The target is a phosphoglycerate mutase family protein from Alphaproteobacteria.

Target sequence: MPLLIAMRHAKAVDRMQAEDDFDRGLTERGVADADRAAQAIEKAGLTVSHALVSPARRTRETWKRISASVGEPRVNDPMALYHASPDMLERAIAEQLEDGAEAIMLVGHNPGIGALVHMLAVQAEAASDLPYGWPTSALAGFDVRIENKRPVATKRILYFNPKAD

Starting minibinder: MDKKVTDNLDDFFEVLYYFPIELGLTAREVREAAEAFRKDGTPETREKLADAIENFEDEIEDNLIIPEQAKRL

Every structure and outcome here comes from computational prediction, with nothing measured in an assay.

## Step 1: Y18R/L25M

Q: What does Y18R/L25M do in the binder's first helix?

A: The modelled interface deteriorates. R18 still lies against target P86, P111 and A115, and M25 still meets target Y132. A charged arginine may suit the nonpolar proline and alanine patch less than an aromatic ring does, but either substitution could be responsible.

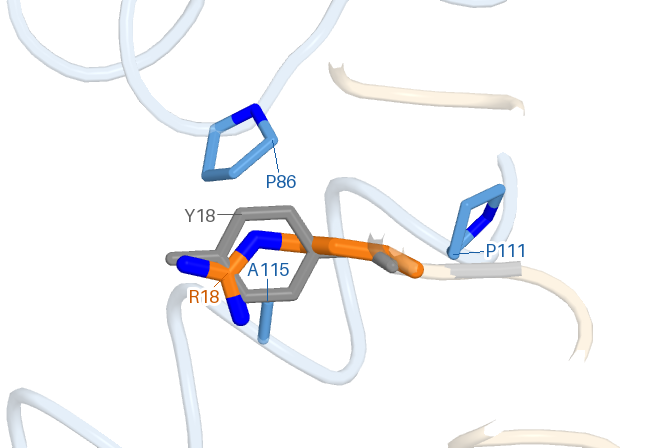
Y18R beside target P86, P111 and A115, with the old side chain gray, the new one orange and target residues blue. Throughout, dashed lines are the polar contacts of just the one model drawn; only those that persist from model to model count as bonds in the text.

## Step 2: N55D

Q: How does N55D fare in the second helix?

A: The prediction hardly moves, so the starting design stays. A hydrogen bond to target K163 becomes a salt bridge, while contact with target P135 disappears. These changes may offset each other.

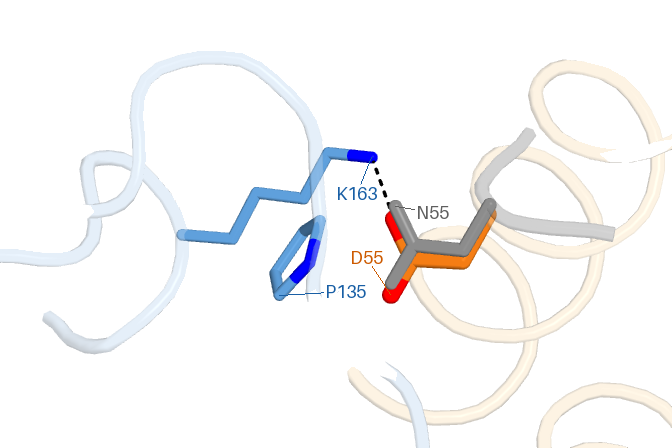
N55D near target P135 and K163.

## Step 3: E61D

Q: What happens when E61D shortens an acidic side chain?

A: By the model, the binder is about as likely to bind, and the substitution is not kept. D61 touches target R15 but no longer hydrogen-bonds to its backbone. Either acid leaves a negative charge close to the target's negative D14.

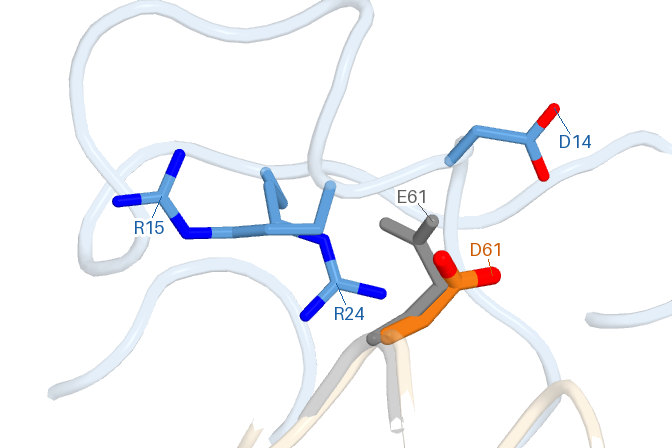
E61D with target D14, R15 and R24.

## Step 4: E61K

Q: What about reversing that charge with E61K?

A: The modelled interface improves, making this the best design so far. K61 forms a salt bridge with target D14. Turning repulsion into attraction probably outweighs the lost hydrogen bonds, from position 61 to the target R15 backbone and from binder D62 to target H9.

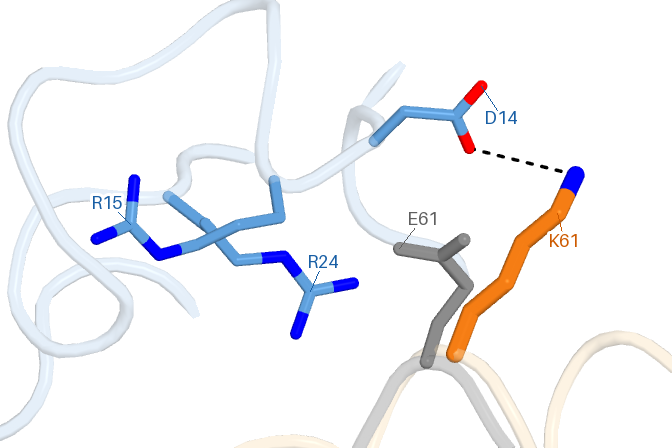
E61K with target D14, R15 and R24.

## Step 5: Y18W/D62V

Q: With K61 in place, what comes of Y18W/D62V?

A: The pair is computed to be strongly unfavorable, and the model cannot place the binder reliably. Valine cannot replace the salt bridges D62 makes with target R8 and R24, and tryptophan may be too bulky for the patch around target P86. Their separate effects are unknown.

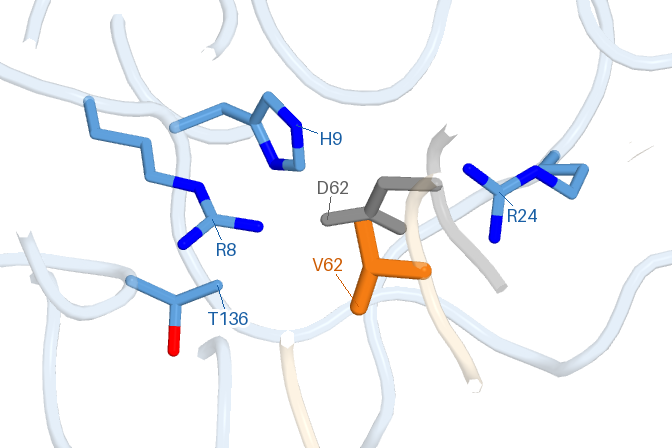
D62V among target R8, H9, R24 and T136.

## Step 6: N55M

Q: How does a nonpolar side chain, N55M, compare?

A: This variant is less likely to bind, by the model. Methionine keeps contact with target P135 and K163 but gives up the hydrogen bond to the lysine. Since aspartate is tolerated here, a polar partner for target K163 seems useful.

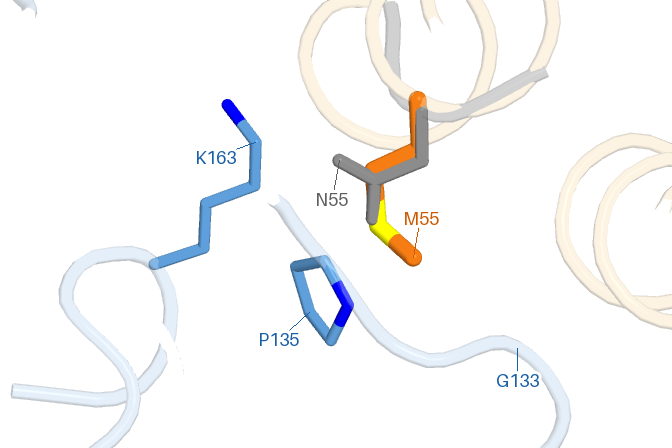
N55M beside target G133, P135 and K163.

## Step 7: E59R

Q: What does the charge reversal E59R do?

A: The modelled interface deteriorates sharply, leaving no dependable binding arrangement. Binder E59 forms a salt bridge with target R8 and a hydrogen bond with target N110. Arginine would put a larger, positive group beside R8, probably causing repulsion.

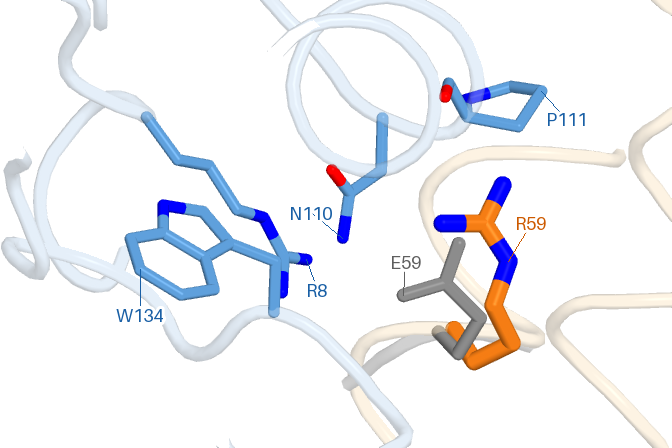
E59R with target R8, N110, P111 and W134.

## Step 8: D11E

Q: Does one extra carbon matter in D11E?

A: Yes, it is computed to be unfavorable. E11 still hydrogen-bonds to target S85, but binder E14 loses its hydrogen bonds to target S85 and the D87 backbone, along with its contact with P86. The longer acid appears to disturb its neighbour on the helix.

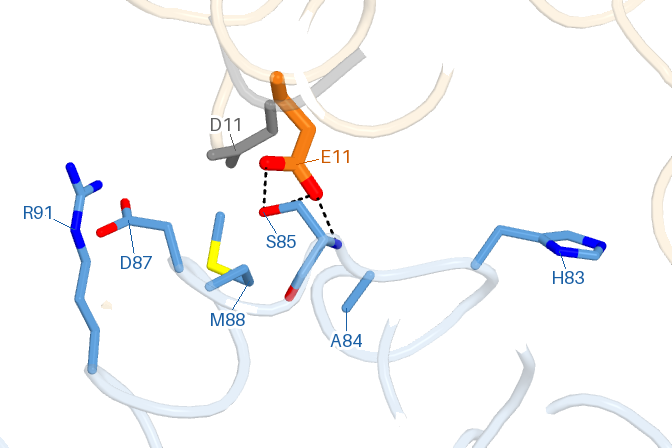
D11E near target S85, D87, M88 and R91.

## Step 9: R28F/N55E

Q: What follows from changing both helices with R28F/N55E?

A: Binding becomes less likely, by the model. F28 touches target Y132 without arginine's hydrogen bond, and binder E32 loses hold of that tyrosine too. E55 gains a salt bridge with target K163 and a hydrogen bond to the target T136 backbone. Those gains do not rescue the pair, though neither substitution can be blamed alone.

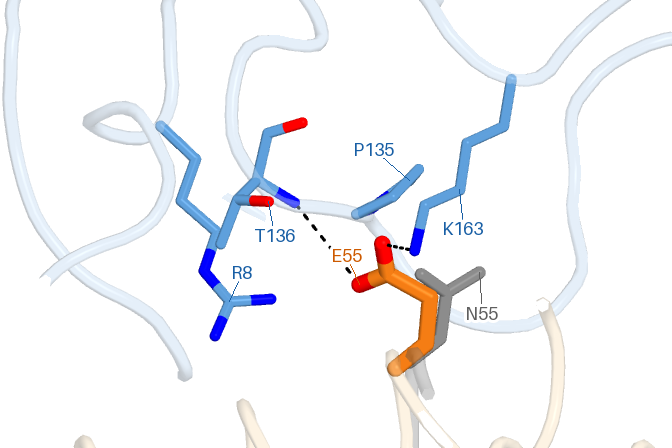
N55E with target R8, P135, T136 and K163.

## Step 10: E22A

Q: What happens when E22A trims a side chain to a methyl group?

A: The modelled interface deteriorates. Binder E22 hydrogen-bonds to target N110 and the backbone of W134, whereas alanine only grazes target P111. The site seems to need both reach and a polar tip.

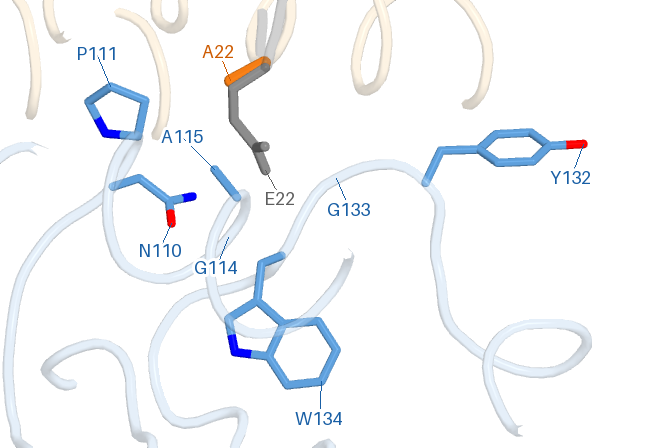
E22A near target N110, P111 and W134.

## Step 11: E14H

Q: How does swapping an acid for a ring, E14H, turn out?

A: It is computed to be unfavorable. Histidine removes a negative charge beside target D87, but also the hydrogen bonds to target S85 and the D87 backbone. Binder D11 and V15 lose interactions with S85 as well. This network is apparently worth more than relief from the repulsion.

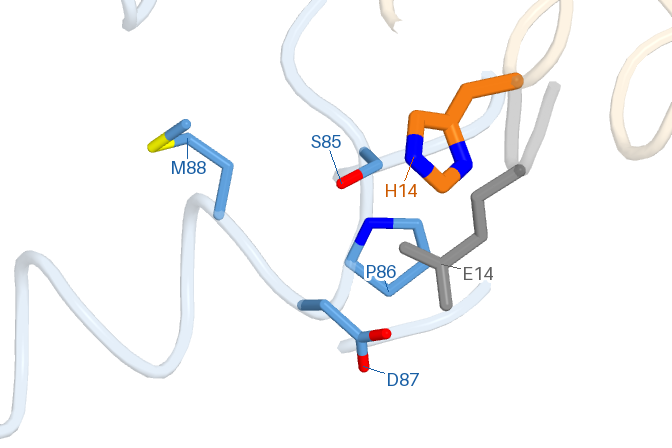
E14H beside target S85, P86, D87 and M88.

## Step 12: E59N

Q: What does a neutral amide do in E59N?

A: By the model, the binder is far less likely to bind. N59 keeps a hydrogen bond to target N110 but has no salt bridge with target R8. Binder N55 also loses its hydrogen bond to target K163, and new contacts with target G133 and H9 do not compensate. Together with E59R, this suggests the negative charge is important.

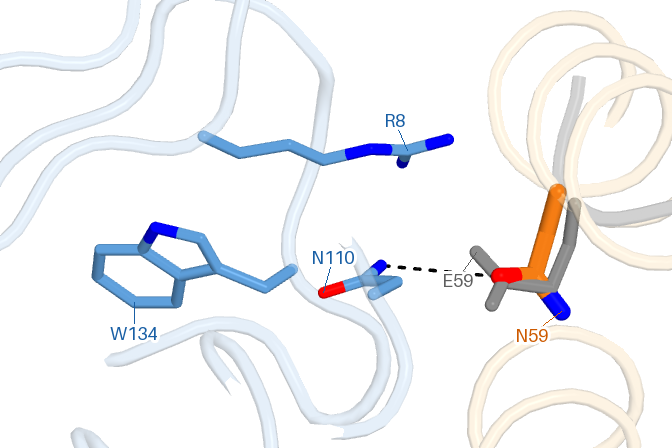
E59N with target R8, N110 and W134.

## Step 13: M1G

Q: Does M1G, at the binder's N-terminus, make a difference?

A: It is computed to be favorable, and joins K61 in the best design so far. Neither methionine nor glycine touches the target consistently, so the contacts do not explain the gain.

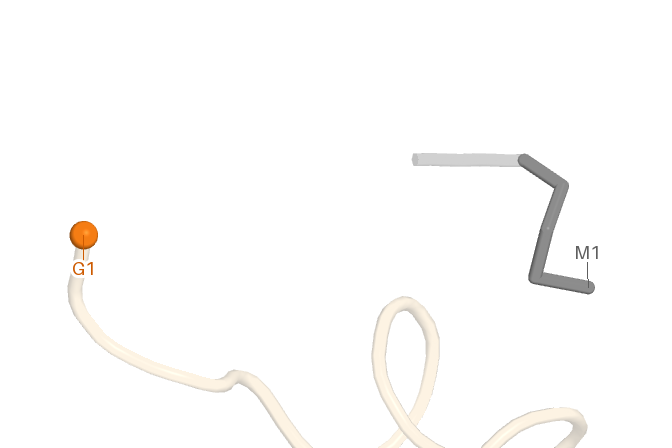
M1G, with the old binder laid onto the new pose and no target residue close enough to draw.

## Step 14: E29D/K71R

Q: What do two charge-preserving substitutions, E29D/K71R, do together?

A: The modelled interface improves, and both are carried forward. D29 hydrogen-bonds to the backbones of target Y132 and G133, where E29 bonds only to Y132. Binder E22 also gains contact with target P111, and binder N63 a hydrogen bond to target H83. The shorter acid may seat the helix better. Position 71 has no lasting target contact either way, but its contribution cannot be excluded.

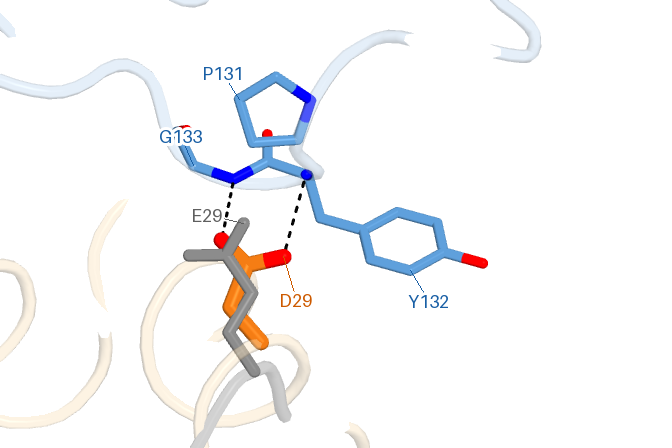
E29D beside target P131, Y132 and G133.

## Step 15: R28V

Q: How does a small, branched side chain fare in R28V?

A: The modelled interface is about as good, and R28 stays. Valine still rests against target Y132, although the hydrogen bonds to it from binder positions 28 and 32 vanish. They seem dispensable here, which cautions against blaming their loss for step 9.

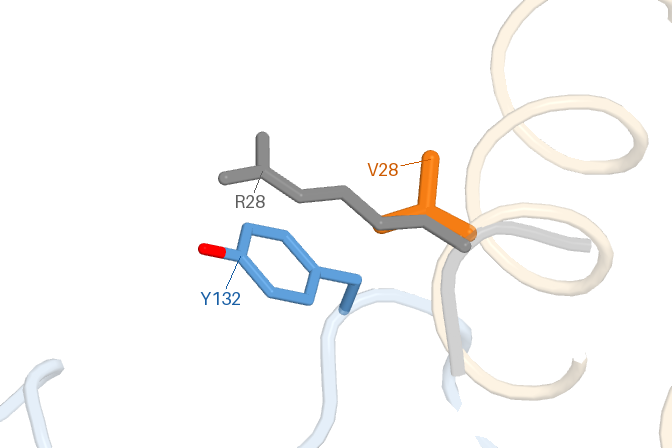
R28V next to target Y132.

## Step 16: G1M

Q: What if G1M puts methionine back?

A: The reversal is computed to be highly unfavorable. G1 now brushes target D20, whereas M1 finds no regular partner. Binder K3 and V5 lose contact with target F22 and H83, respectively. Glycine's small size or flexibility may let the N-terminal loop settle onto the target.

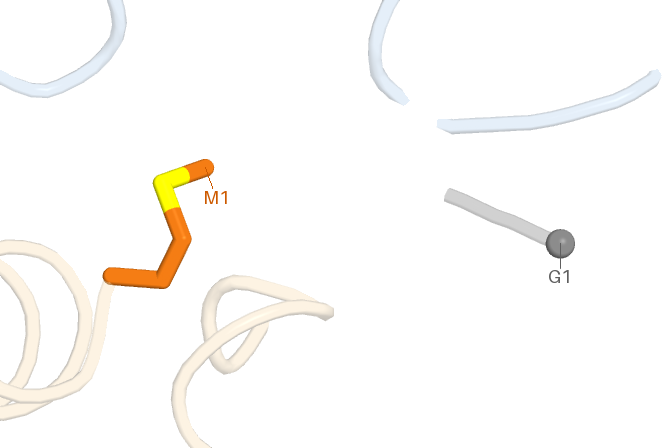
G1M, with the old binder overlaid on the new pose and no target residue within drawing range.

## Step 17: F19I

Q: What is the effect of the hydrophobic swap F19I?

A: The binder becomes much less likely to bind, by the model. Local contacts do not explain this, since isoleucine meets target P111 more fully than phenylalanine does. The N-terminal contacts with target F22 and H83 disappear, however, while others form with target G133 and D14. The ring may help set the binder's shape or seating.

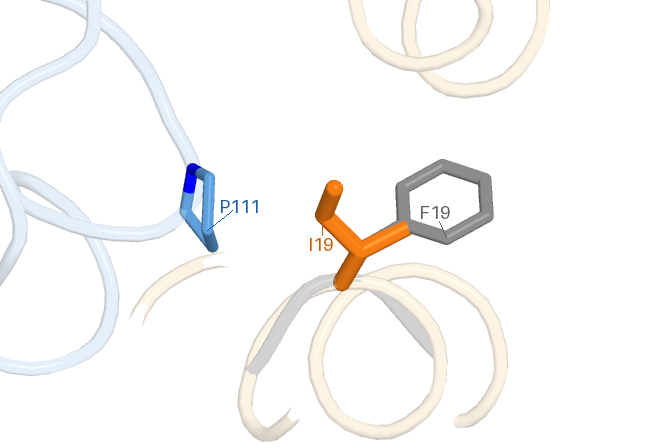
F19I next to target P111.

## Step 18: D11E

Q: How does D11E behave now that G1, D29 and R71 are present?

A: The modelled interface deteriorates severely. In this background, binder D11 has a salt bridge with target R91 and a hydrogen bond to target S85. E11 instead touches target A84 and bonds to the S85 backbone, and the N-terminal contacts are lost. Both tests suggest that the shorter acid fits better.

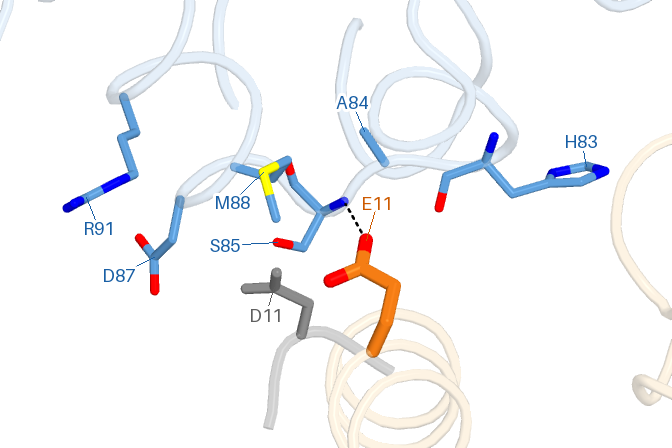
D11E near target A84, S85, D87 and R91.

## Step 19: E22N/E68F

Q: What happens when E22N/E68F replaces two acids?

A: The combination is computed to be very unfavorable. N22 touches target P111 but lacks the hydrogen bonds to target N110 and W134, while F68 gives up a salt bridge with target R15. The N-terminal contacts go too. Either substitution could contribute.

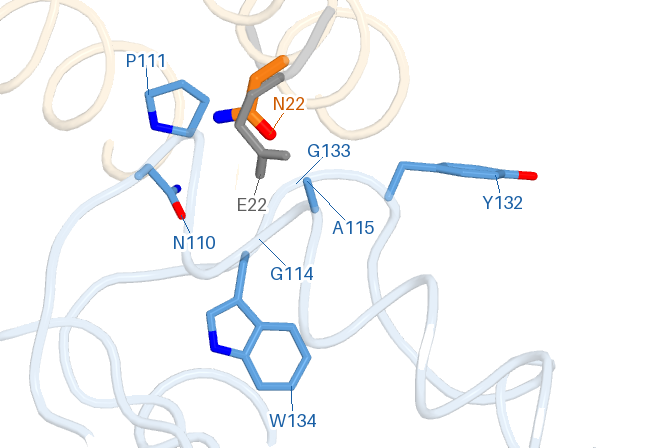
E22N with target N110, P111 and W134.

## What this target wants

The best design overall comes from step 14 and carries M1G/E29D/E61K/K71R. By the model, it is far more likely to bind than the start.

Final sequence: GDKKVTDNLDDFFEVLYYFPIELGLTARDVREAAEAFRKDGTPETREKLADAIENFEDEIKDNLIIPEQARRL

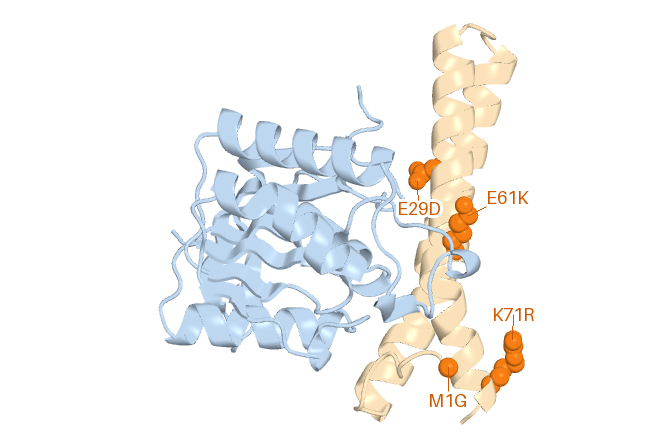
The final complex, with the target pale blue, the binder pale orange and side chains that differ from the start as orange spheres.

On the binder's second helix, the predictions favor acids facing the target's basic residues. The clearest case is E59, paired with target R8. Binder E54, D58, D62 and E68 also form salt bridges, though none is tested alone. Position 55 suits asparagine or aspartate beside target K163. Position 61, near target D14, does better with lysine than with an acid, although that salt bridge does not persist in the final model.

On the first helix, the predictions favor acids of particular lengths: aspartate at 11, glutamate at 14 and 22, and possibly aspartate at 29. Binder Y18 covers the target's proline and alanine patch, and F19 is preferred to isoleucine despite little direct contact. Position 28 tolerates valine. At the N-terminus, glycine is favored over methionine.

The changes to avoid, by these predictions, are removing or reversing the charge at binder position 59, lengthening D11, stripping hydrogen bonds from E14, E22 or N55, and probably anything that lifts the N-terminal loop off target F22 and H83.